Researcher: The target is a bacterial gamma-glutamylcyclotransferase, with this sequence: MYYFAYGSNMNLDQMKIRCPDSIFIRRVFLTGYRFVYDGKSYSRRGGVANIVKSAEDIVWGGLFEITESCLKNLDEYEGYPSFYNRKEFQVQDDERNFFNAIAYYRTGKVPSEPSSSYRQEVIQGARDCGLPEEYIKENL

The starting nanobody, numbered sequentially along its chain, is: EVQLVESGGGLVQAGGSLRLFCAASGFTVSDYNVAWLRQAPGKRREWVALITKSGSTYYADSVKDRFTISRDNAKNTVSLQMNSLKPEDTAIYFCARAPRLGSLLWGQGTQVTVSS

Co-folded model of the target and the binder:
């Protein structure tokens, strides 16, 4: 099954350790959404990565192939279903190939600044996945 | 304070063996997935071996059947037994803890040098 990471799980070392069976495929993007830091996480000491509907925006991330065992591990790490929810989203690569991928999201949250360490984790993960540098600068 | 400290690195001849240790303080090692990674000069850091909370083990293809990861809960350590060492195993070896909701915790690394 496919998993779309747009937050700290784009960090390939973190993703491998959390999900030993995972395989990074390529960078992809989700249309009709934008990246935000919102809500509050005590363990992350601030806002955390989320996506919200926004008709003219896109969210870049990493596409991973995962197992059912990996999905159970991710659910635990993401606090599903109470902290994050999840569903399938349609994402695409640079060559117009489409993938149905699971991603985690939250609703009803207020924008909030992340800690500097959490922001750096997300930025490093974005670079690990090869996301466009202009996207990283403008959105993360 | 939460820490990981690697030890046991050194110089060894090809075909030899070495055992690395990762000592954890400030947390219980069996509550987390713990991995060994390595970085050779001029190369990207690569994953080597992993032990899960439940005790399942995973190995990179390049080290499978030569390396064994294990955990000693009484000593709060994870170790890496490295047998049949090759010059291409030369690297700085790091242990890392998978976070629940935090950043990866890394040790400082220990150098392993395999001479031909």
């Amino acid at each position: 099954m496919y998993y779309f990471a747009y937050g700290s799980n784009m960090n390939l070392d973190q993703m491998k350790i959390r999900c030993p069976d995972s395989i990074f495929i390529r960078r992809v993007f989700l249309t009709g959404y934008r990246f935000v830091y919102d809500g509050k996480s005590y363990s992350r000491r601030g806002g955390v990565a989320n996506i919200v509907k926004s008709a003219e925006d896109i969210v870049w991330g990493g596409l991973f192939e995962i197992t059912e065992s990996c999905l159970k591990n991710l659910d635990e790490y993401e606090g599903y279903p109470s902290f994050y929810n999840r569903k399938e989203f349609q994402v695409q690569d640079d060559e117009r190939n489409f993938f149905n991928a699971i991603a985690y999201y939250r609703t009803g949250k207020v924008p909030s600044e992340p800690s500097s360490s959490y922001r750096q984790e997300v930025i490093q993960g974005a670079r690990d996945c090869g996301l466009p540098e202009e996207y990283i600068k403008e959105n993360l | 304070e939460v820490q990981l400290v690697e030890s046991g690195g050194g110089l060894v001849q090809a075909g030899g063996s070495l055992r690395l240790f990762c000592a954890a303080s400030g947390f219980t090692v069996s509550d987390y997935n713990v991995a060994w990674l390595r970085q050779a000069p001029g190369k990207r850091r690569e994953w080597v071996a992993l032990i899960t909370k439940s005790g399942s083990t995973y190995y990179a293809d390049s080290v499978k059947d030569r390396f064994t990861i294990s955990r000693d809960n009484a000593k709060n350590t994870v170790s890496l037994q490295m047998n049949s060492l090759k010059p291409e195993d030369t690297a700085i070896y790091f242990c890392a803890r998978a976070p629940r909701l935090g950043s990866l915790l890394w040790g400082q690394g220990t150098q392993v040098t395999v001479s031909s």

Modeller: Every structure and binding outcome here comes from prediction, not measurement.

Researcher: After V34T+Y58T+P99Q+S103D in the binder, does binding go down?

Modeller: No, predicted binding stays level, so the starting design remains the current lead. In CDR3, D103 trades serine's hydrogen bond to target E121 for a salt bridge with target R44, and Q99 gains a backbone hydrogen bond to target R18. Binder L101 also engages target S43, Y77 and F83. In CDR2, however, T58 loses the tyrosine's contact with target P20, while position 34 stays off the interface. Gains and losses may cancel.

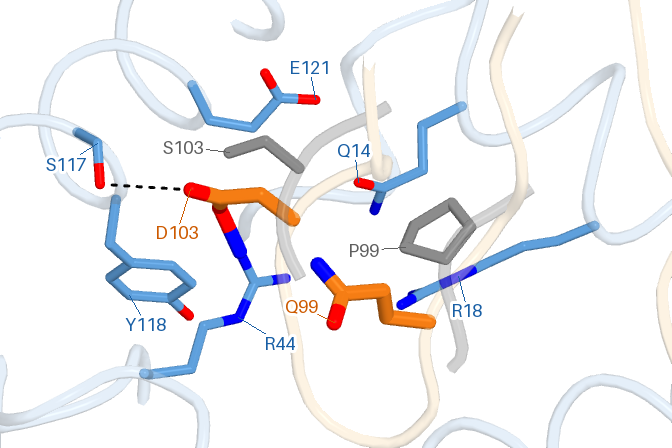
S103D and P99Q are shown near target R18, R44 and E121, with old side chains gray, new ones orange and target residues blue. These views use one predicted model apiece and draw its polar contacts as dashes; a bond that most other predictions lack is treated as absent in the text.

Researcher: How does binding shift, if at all, with R100K?

Modeller: It doesn't shift in the prediction, and the mutation is not kept. The CDR3 arginine only grazes target Y77, whereas lysine forms a salt bridge with target E76, and binder S103 adds a hydrogen bond to target R44. Such polar contacts compete with water, which may explain why they bring no net gain.

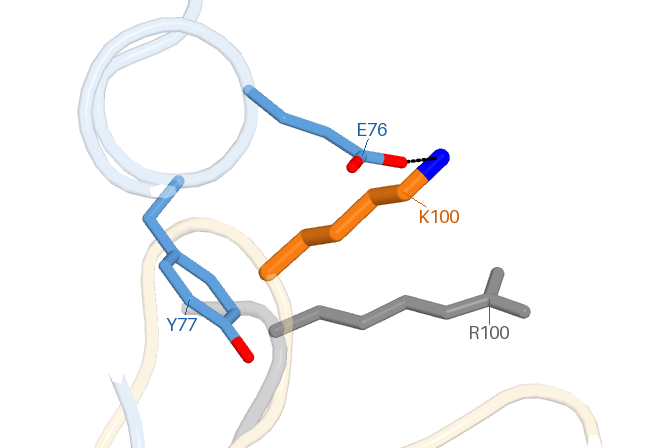
R100K is shown beside target E76 and Y77.

Researcher: Does S54G make the binder stickier?

Modeller: No, it is modelled as about equally sticky, so serine stays. Neither residue at this CDR2 position has a lasting contact with the target. Elsewhere, binder R45 pairs with target D13 and binder Y58 meets target D21, without a detectable benefit.

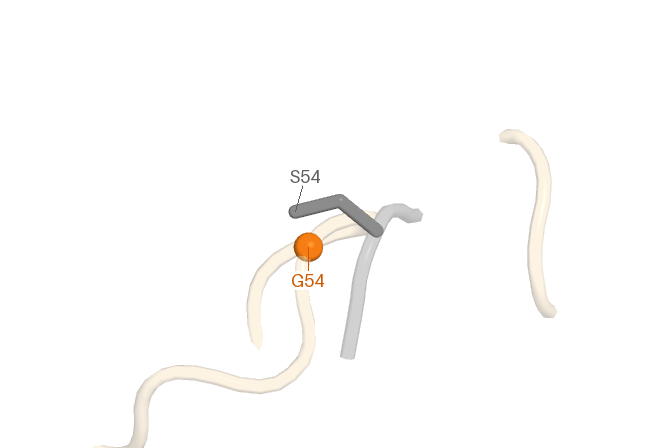
S54G is shown with no target residue close enough to draw.

Researcher: Relative to the current lead, is the L50I variant tighter or looser?

Modeller: Tighter, by prediction, and it becomes the current lead. Leucine at this CDR2 position rests against target I17 and P20, while isoleucine rests against K16 and P20. Binder R45 also gains a salt bridge with target D13, and binder Y58 and A98 reach target D21 and R18, respectively. Isoleucine is similarly hydrophobic but branches closer to the backbone, which may let the surfaces settle together better. The R45 and Y58 contacts also appear with S54G, so they probably don't explain the gain alone.

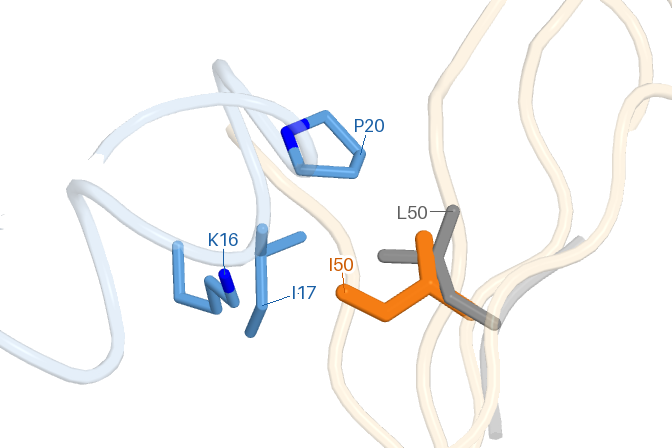
L50I is shown with target K16, I17 and P20.

Researcher: Any binding benefit from A98L?

Modeller: None. It is a large predicted liability and is dropped. Alanine in CDR3 nestles against target I17, R18 and Y77, but with leucine no reliable bound arrangement emerges. The likely reason is that a space suited to a methyl group cannot take three more carbons.

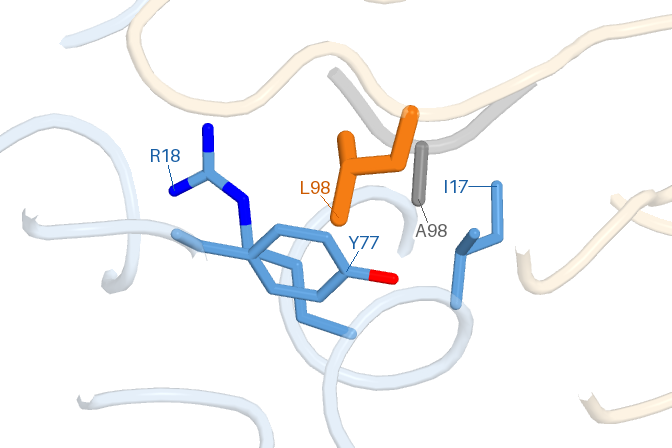
A98L is shown among target I17, R18 and Y77.

Researcher: If N33R+I50R+R100H+L104K were made, would binding suffer?

Modeller: Yes, predicted binding would suffer badly, so the current lead stands. Beforehand, binder N33 hydrogen-bonds to the backbone of target I17 and R18, and binder R100 pairs with target E76. Binder I50 lies against target K16 and P20, and binder L104 against target D13, Q14 and I17. The variant cannot be placed on the target with confidence. Three new positive side chains near target K16 and R18 could cause repulsion and spoil hydrophobic packing, but no single mutation can be blamed.

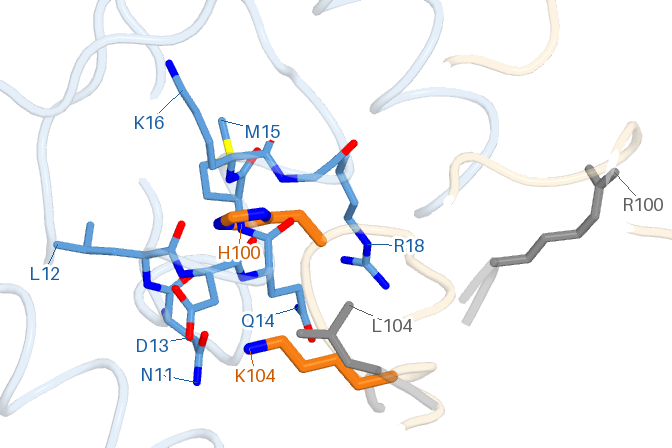
L104K and R100H are shown with the variant laid onto the earlier design's pose, alongside target residues including D13, Q14, I17 and R18.

Researcher: Does binding go down after G102R?

Modeller: Yes, it is predicted to go down, and glycine stays. The backbone hydrogen bonds from this CDR3 position to target R18 and R44 persist, and arginine adds contact with target S43, so the contacts don't explain the loss. Possibly the loop needs glycine's flexibility, or a positive charge sits poorly beside two target arginines.

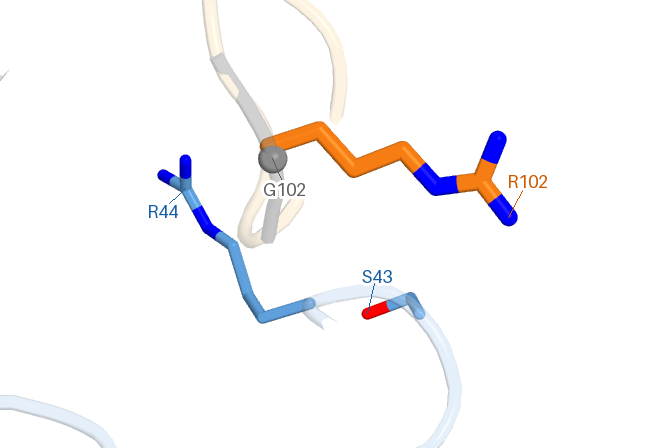
G102R is shown next to target S43 and R44.

Researcher: Which way, if any, does binding shift with A35I?

Modeller: It shifts sharply downward in the prediction, so the mutation is discarded. Alanine in CDR1 sits against target I17, and the isoleucine variant has no dependable docked structure. Although both side chains are hydrophobic, the larger one probably holds the surfaces apart.

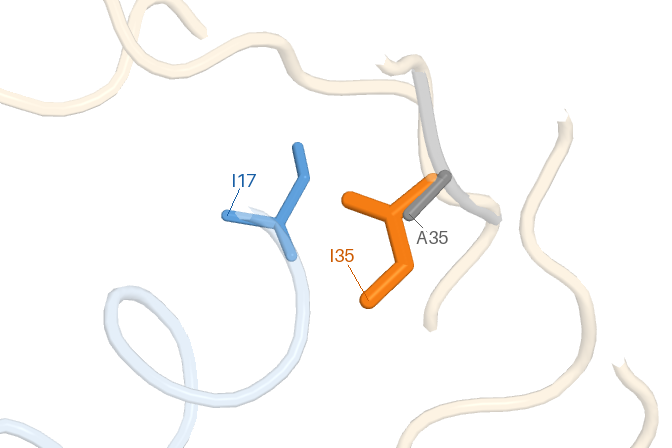
A35I is shown with target I17.

Researcher: Does S56T+T57L+R100K+S103G make the binder stickier?

Modeller: Yes, it is computed to be stickier, and all four mutations join L50I in the current lead. Positions 56 and 57 in CDR2 make no stable target contact before or after. Binder R100 had a salt bridge with target E76, while K100 only brushes E76, Y77 and E78. Binder S103 had hydrogen bonds to target R44 and E121, while G103 only skims those residues and Q14. These lighter contacts don't account for the improvement. Glycine might relax the loop, but its effect is not isolated, and R100K alone is neutral in the starting design.

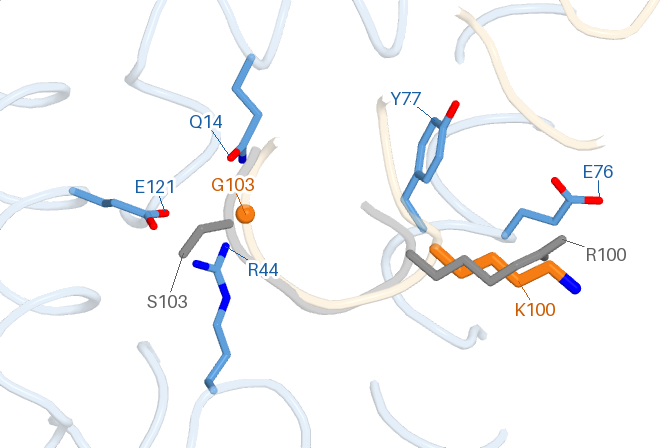
R100K and S103G are shown with target Q14, R44, E76, Y77 and E121.

Researcher: Is the P99I variant tighter or looser than the current lead?

Modeller: Tighter, as modelled, so P99I is carried forward. Proline makes only glancing contact with target R18 and Y77, whereas isoleucine forms a backbone hydrogen bond to R18. Binder L101 gains packing against target R44 and Y84, and the backbone of binder G103 bonds to target Q14. In exchange, binder L37 loses contact with target I17, and binder Y58 and G102 lose hydrogen bonds to target D21 and R18, respectively. Replacing proline frees the backbone and may let CDR3 seat better. P99Q gives the same R18 bond within a variant that stays level, so that bond is no guarantee.

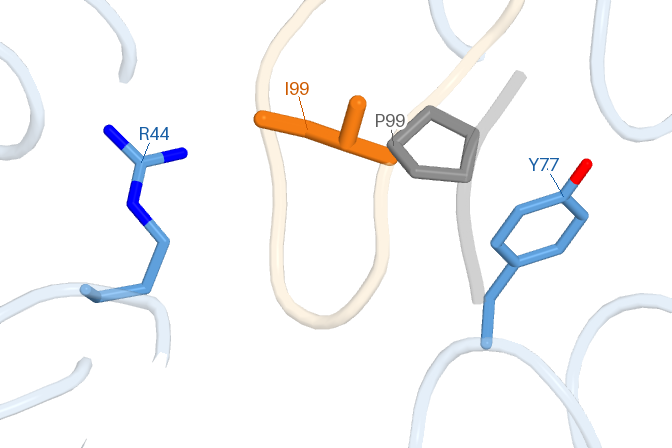
P99I is shown near target R44 and Y77.

Researcher: Is there any benefit from N33L?

Modeller: None. Predicted binding is far weaker, and asparagine stays. This CDR1 asparagine hydrogen-bonds to the backbone of target I17. Leucine touches target I17 and P20, but its side chain cannot make that bond. Binder L37 and Y58 regain their contacts with target I17 and D21, while binder L101 loses target R44. Covering a polar backbone group without giving it a partner is a plausible cost.

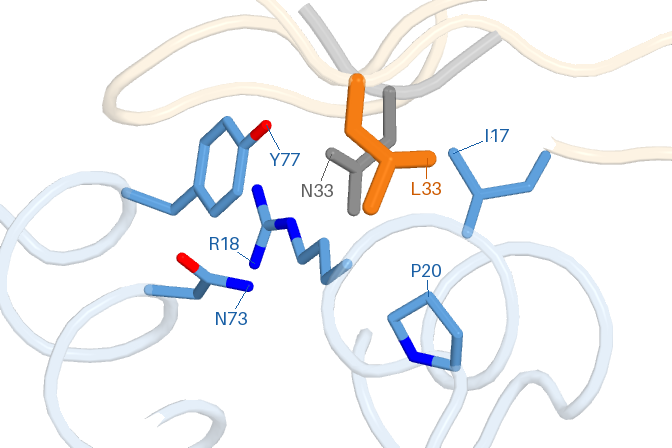
N33L is shown with target I17, R18, P20, N73 and Y77.

Researcher: Would binding suffer with G103L?

Modeller: Yes, it is expected to suffer, so glycine is retained. Glycine's backbone hydrogen bonds to target Q14 and E121 give way to leucine packing against target R44 and E121. Binder L101 and G102 gain backbone bonds to target S43 and R18, respectively, but binder A98 loses its packing with target R18, as does L101 with target R44. A bulky hydrophobic group seems to suit this charged patch poorly and may displace the loop.

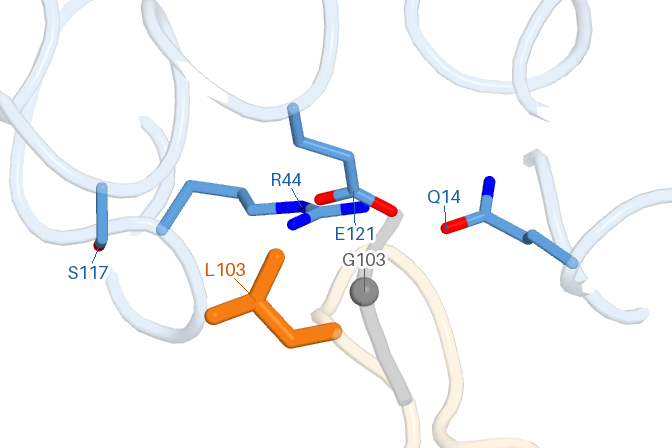
G103L is shown among target Q14, R44, S117 and E121.

Researcher: After Y32F, does binding drop?

Modeller: No, it stays level in the prediction, and the current lead is unchanged. Either ring at this CDR1 position only just reaches target Y77, so the tyrosine hydroxyl appears to contribute little.

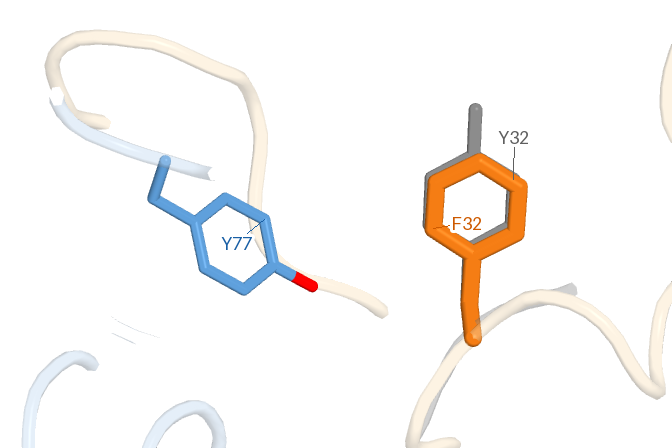
Y32F is shown beside target Y77.

Researcher: How does binding shift with Y58F, if it does?

Modeller: There is no predicted shift, and tyrosine stays. Phenylalanine preserves the contact with target P20 and also touches D21, while binder K53 gains a hydrogen bond to target N73. Aromatic rings pack well against proline, and that presumably works here with or without the hydroxyl.

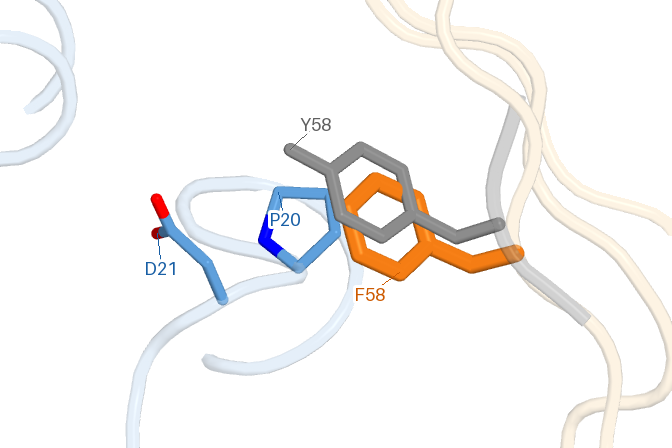
Y58F is shown with target P20 and D21.

Researcher: Is the binder stickier with A35L?

Modeller: No, it is modelled as much less sticky, and the mutation is rejected. Leucine touches target I17 as alanine does, but binder L104 loses its own contact with that residue. Together with A35I, this suggests that extra bulk at position 35 disrupts the fit around target I17, wherever the side chain branches.

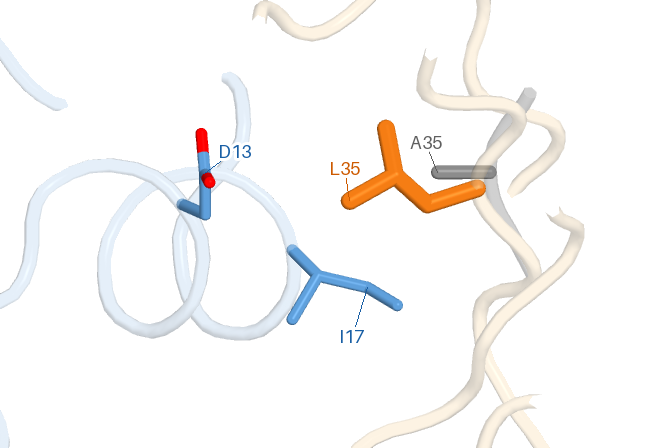
A35L is shown near target D13 and I17.

Researcher: Against the current lead, is A98G tighter or looser?

Modeller: Neither. Predicted affinity is about the same, and alanine stays. Alanine leans on target R18 and Y77, while glycine makes only faint contact with target I17 and Y77. Given the result for A98L, staying small seems to matter more than the methyl group's contacts.

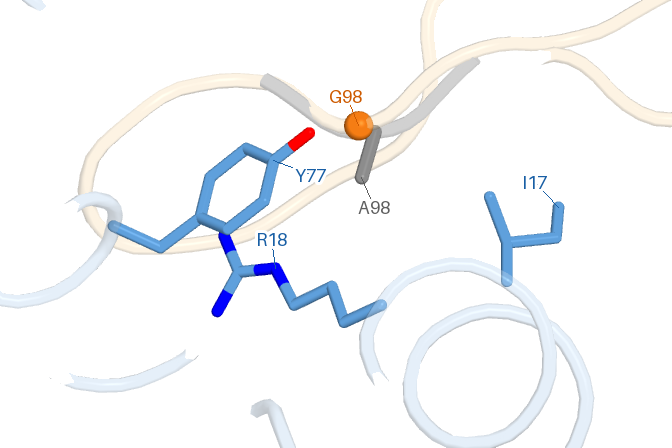
A98G is shown with target I17, R18 and Y77.

Researcher: Which design is best overall?

Modeller: The one carrying L50I+S56T+T57L+P99I+R100K+S103G. It is predicted to bind far better than the starting nanobody, with moderate confidence in the modelled interface. Its sequence is: EVQLVESGGGLVQAGGSLRLFCAASGFTVSDYNVAWLRQAPGKRREWVAIITKSGTLYYADSVKDRFTISRDNAKNTVSLQMNSLKPEDTAIYFCARAIKLGGLLWGQGTQVTVSS

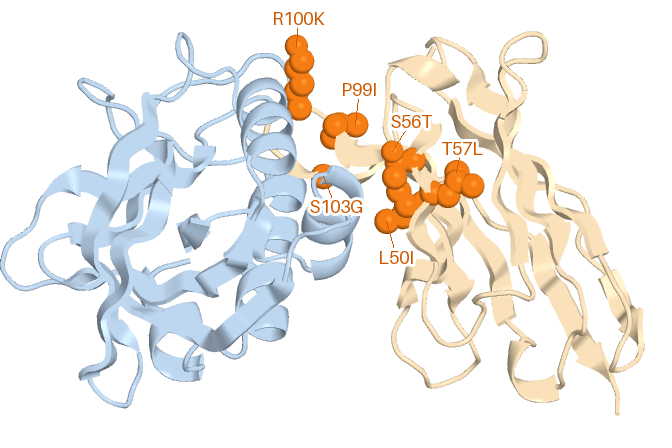
The whole final complex is shown with the target pale blue, the binder pale orange and side chains that differ from the start as orange spheres.

Researcher: What does this target want from a binder?

Modeller: The predictions favor a close fit around target K16, I17, R18 and P20. On the binder, that means asparagine at 33 to bond with the target backbone, alanine at 35, and alanine or glycine at 98. Isoleucine is preferred to leucine at 50, and either tyrosine or phenylalanine serves at 58. Binder W47 and L104 add packing, though neither is tested alone.

They also favor a CDR3 that can bond through its backbone, with isoleucine over proline at 99 and glycines at 102 and 103, facing target R18, R44, Q14 and E121. Between them, binder L101 lies against target R44, E78, F83 and Y84. Salt bridges link binder R44, R45 and K53 to target D128, D13 and E76, respectively, although their individual worth is untested.

The predictions argue against bulk at binder positions 35 and 98, leucine at 33 or 103, arginine at 102, and a cluster of new positive charges facing the helix around target I17. Added contacts alone do not reliably improve predicted binding, and at several positions the smaller side chain fares better.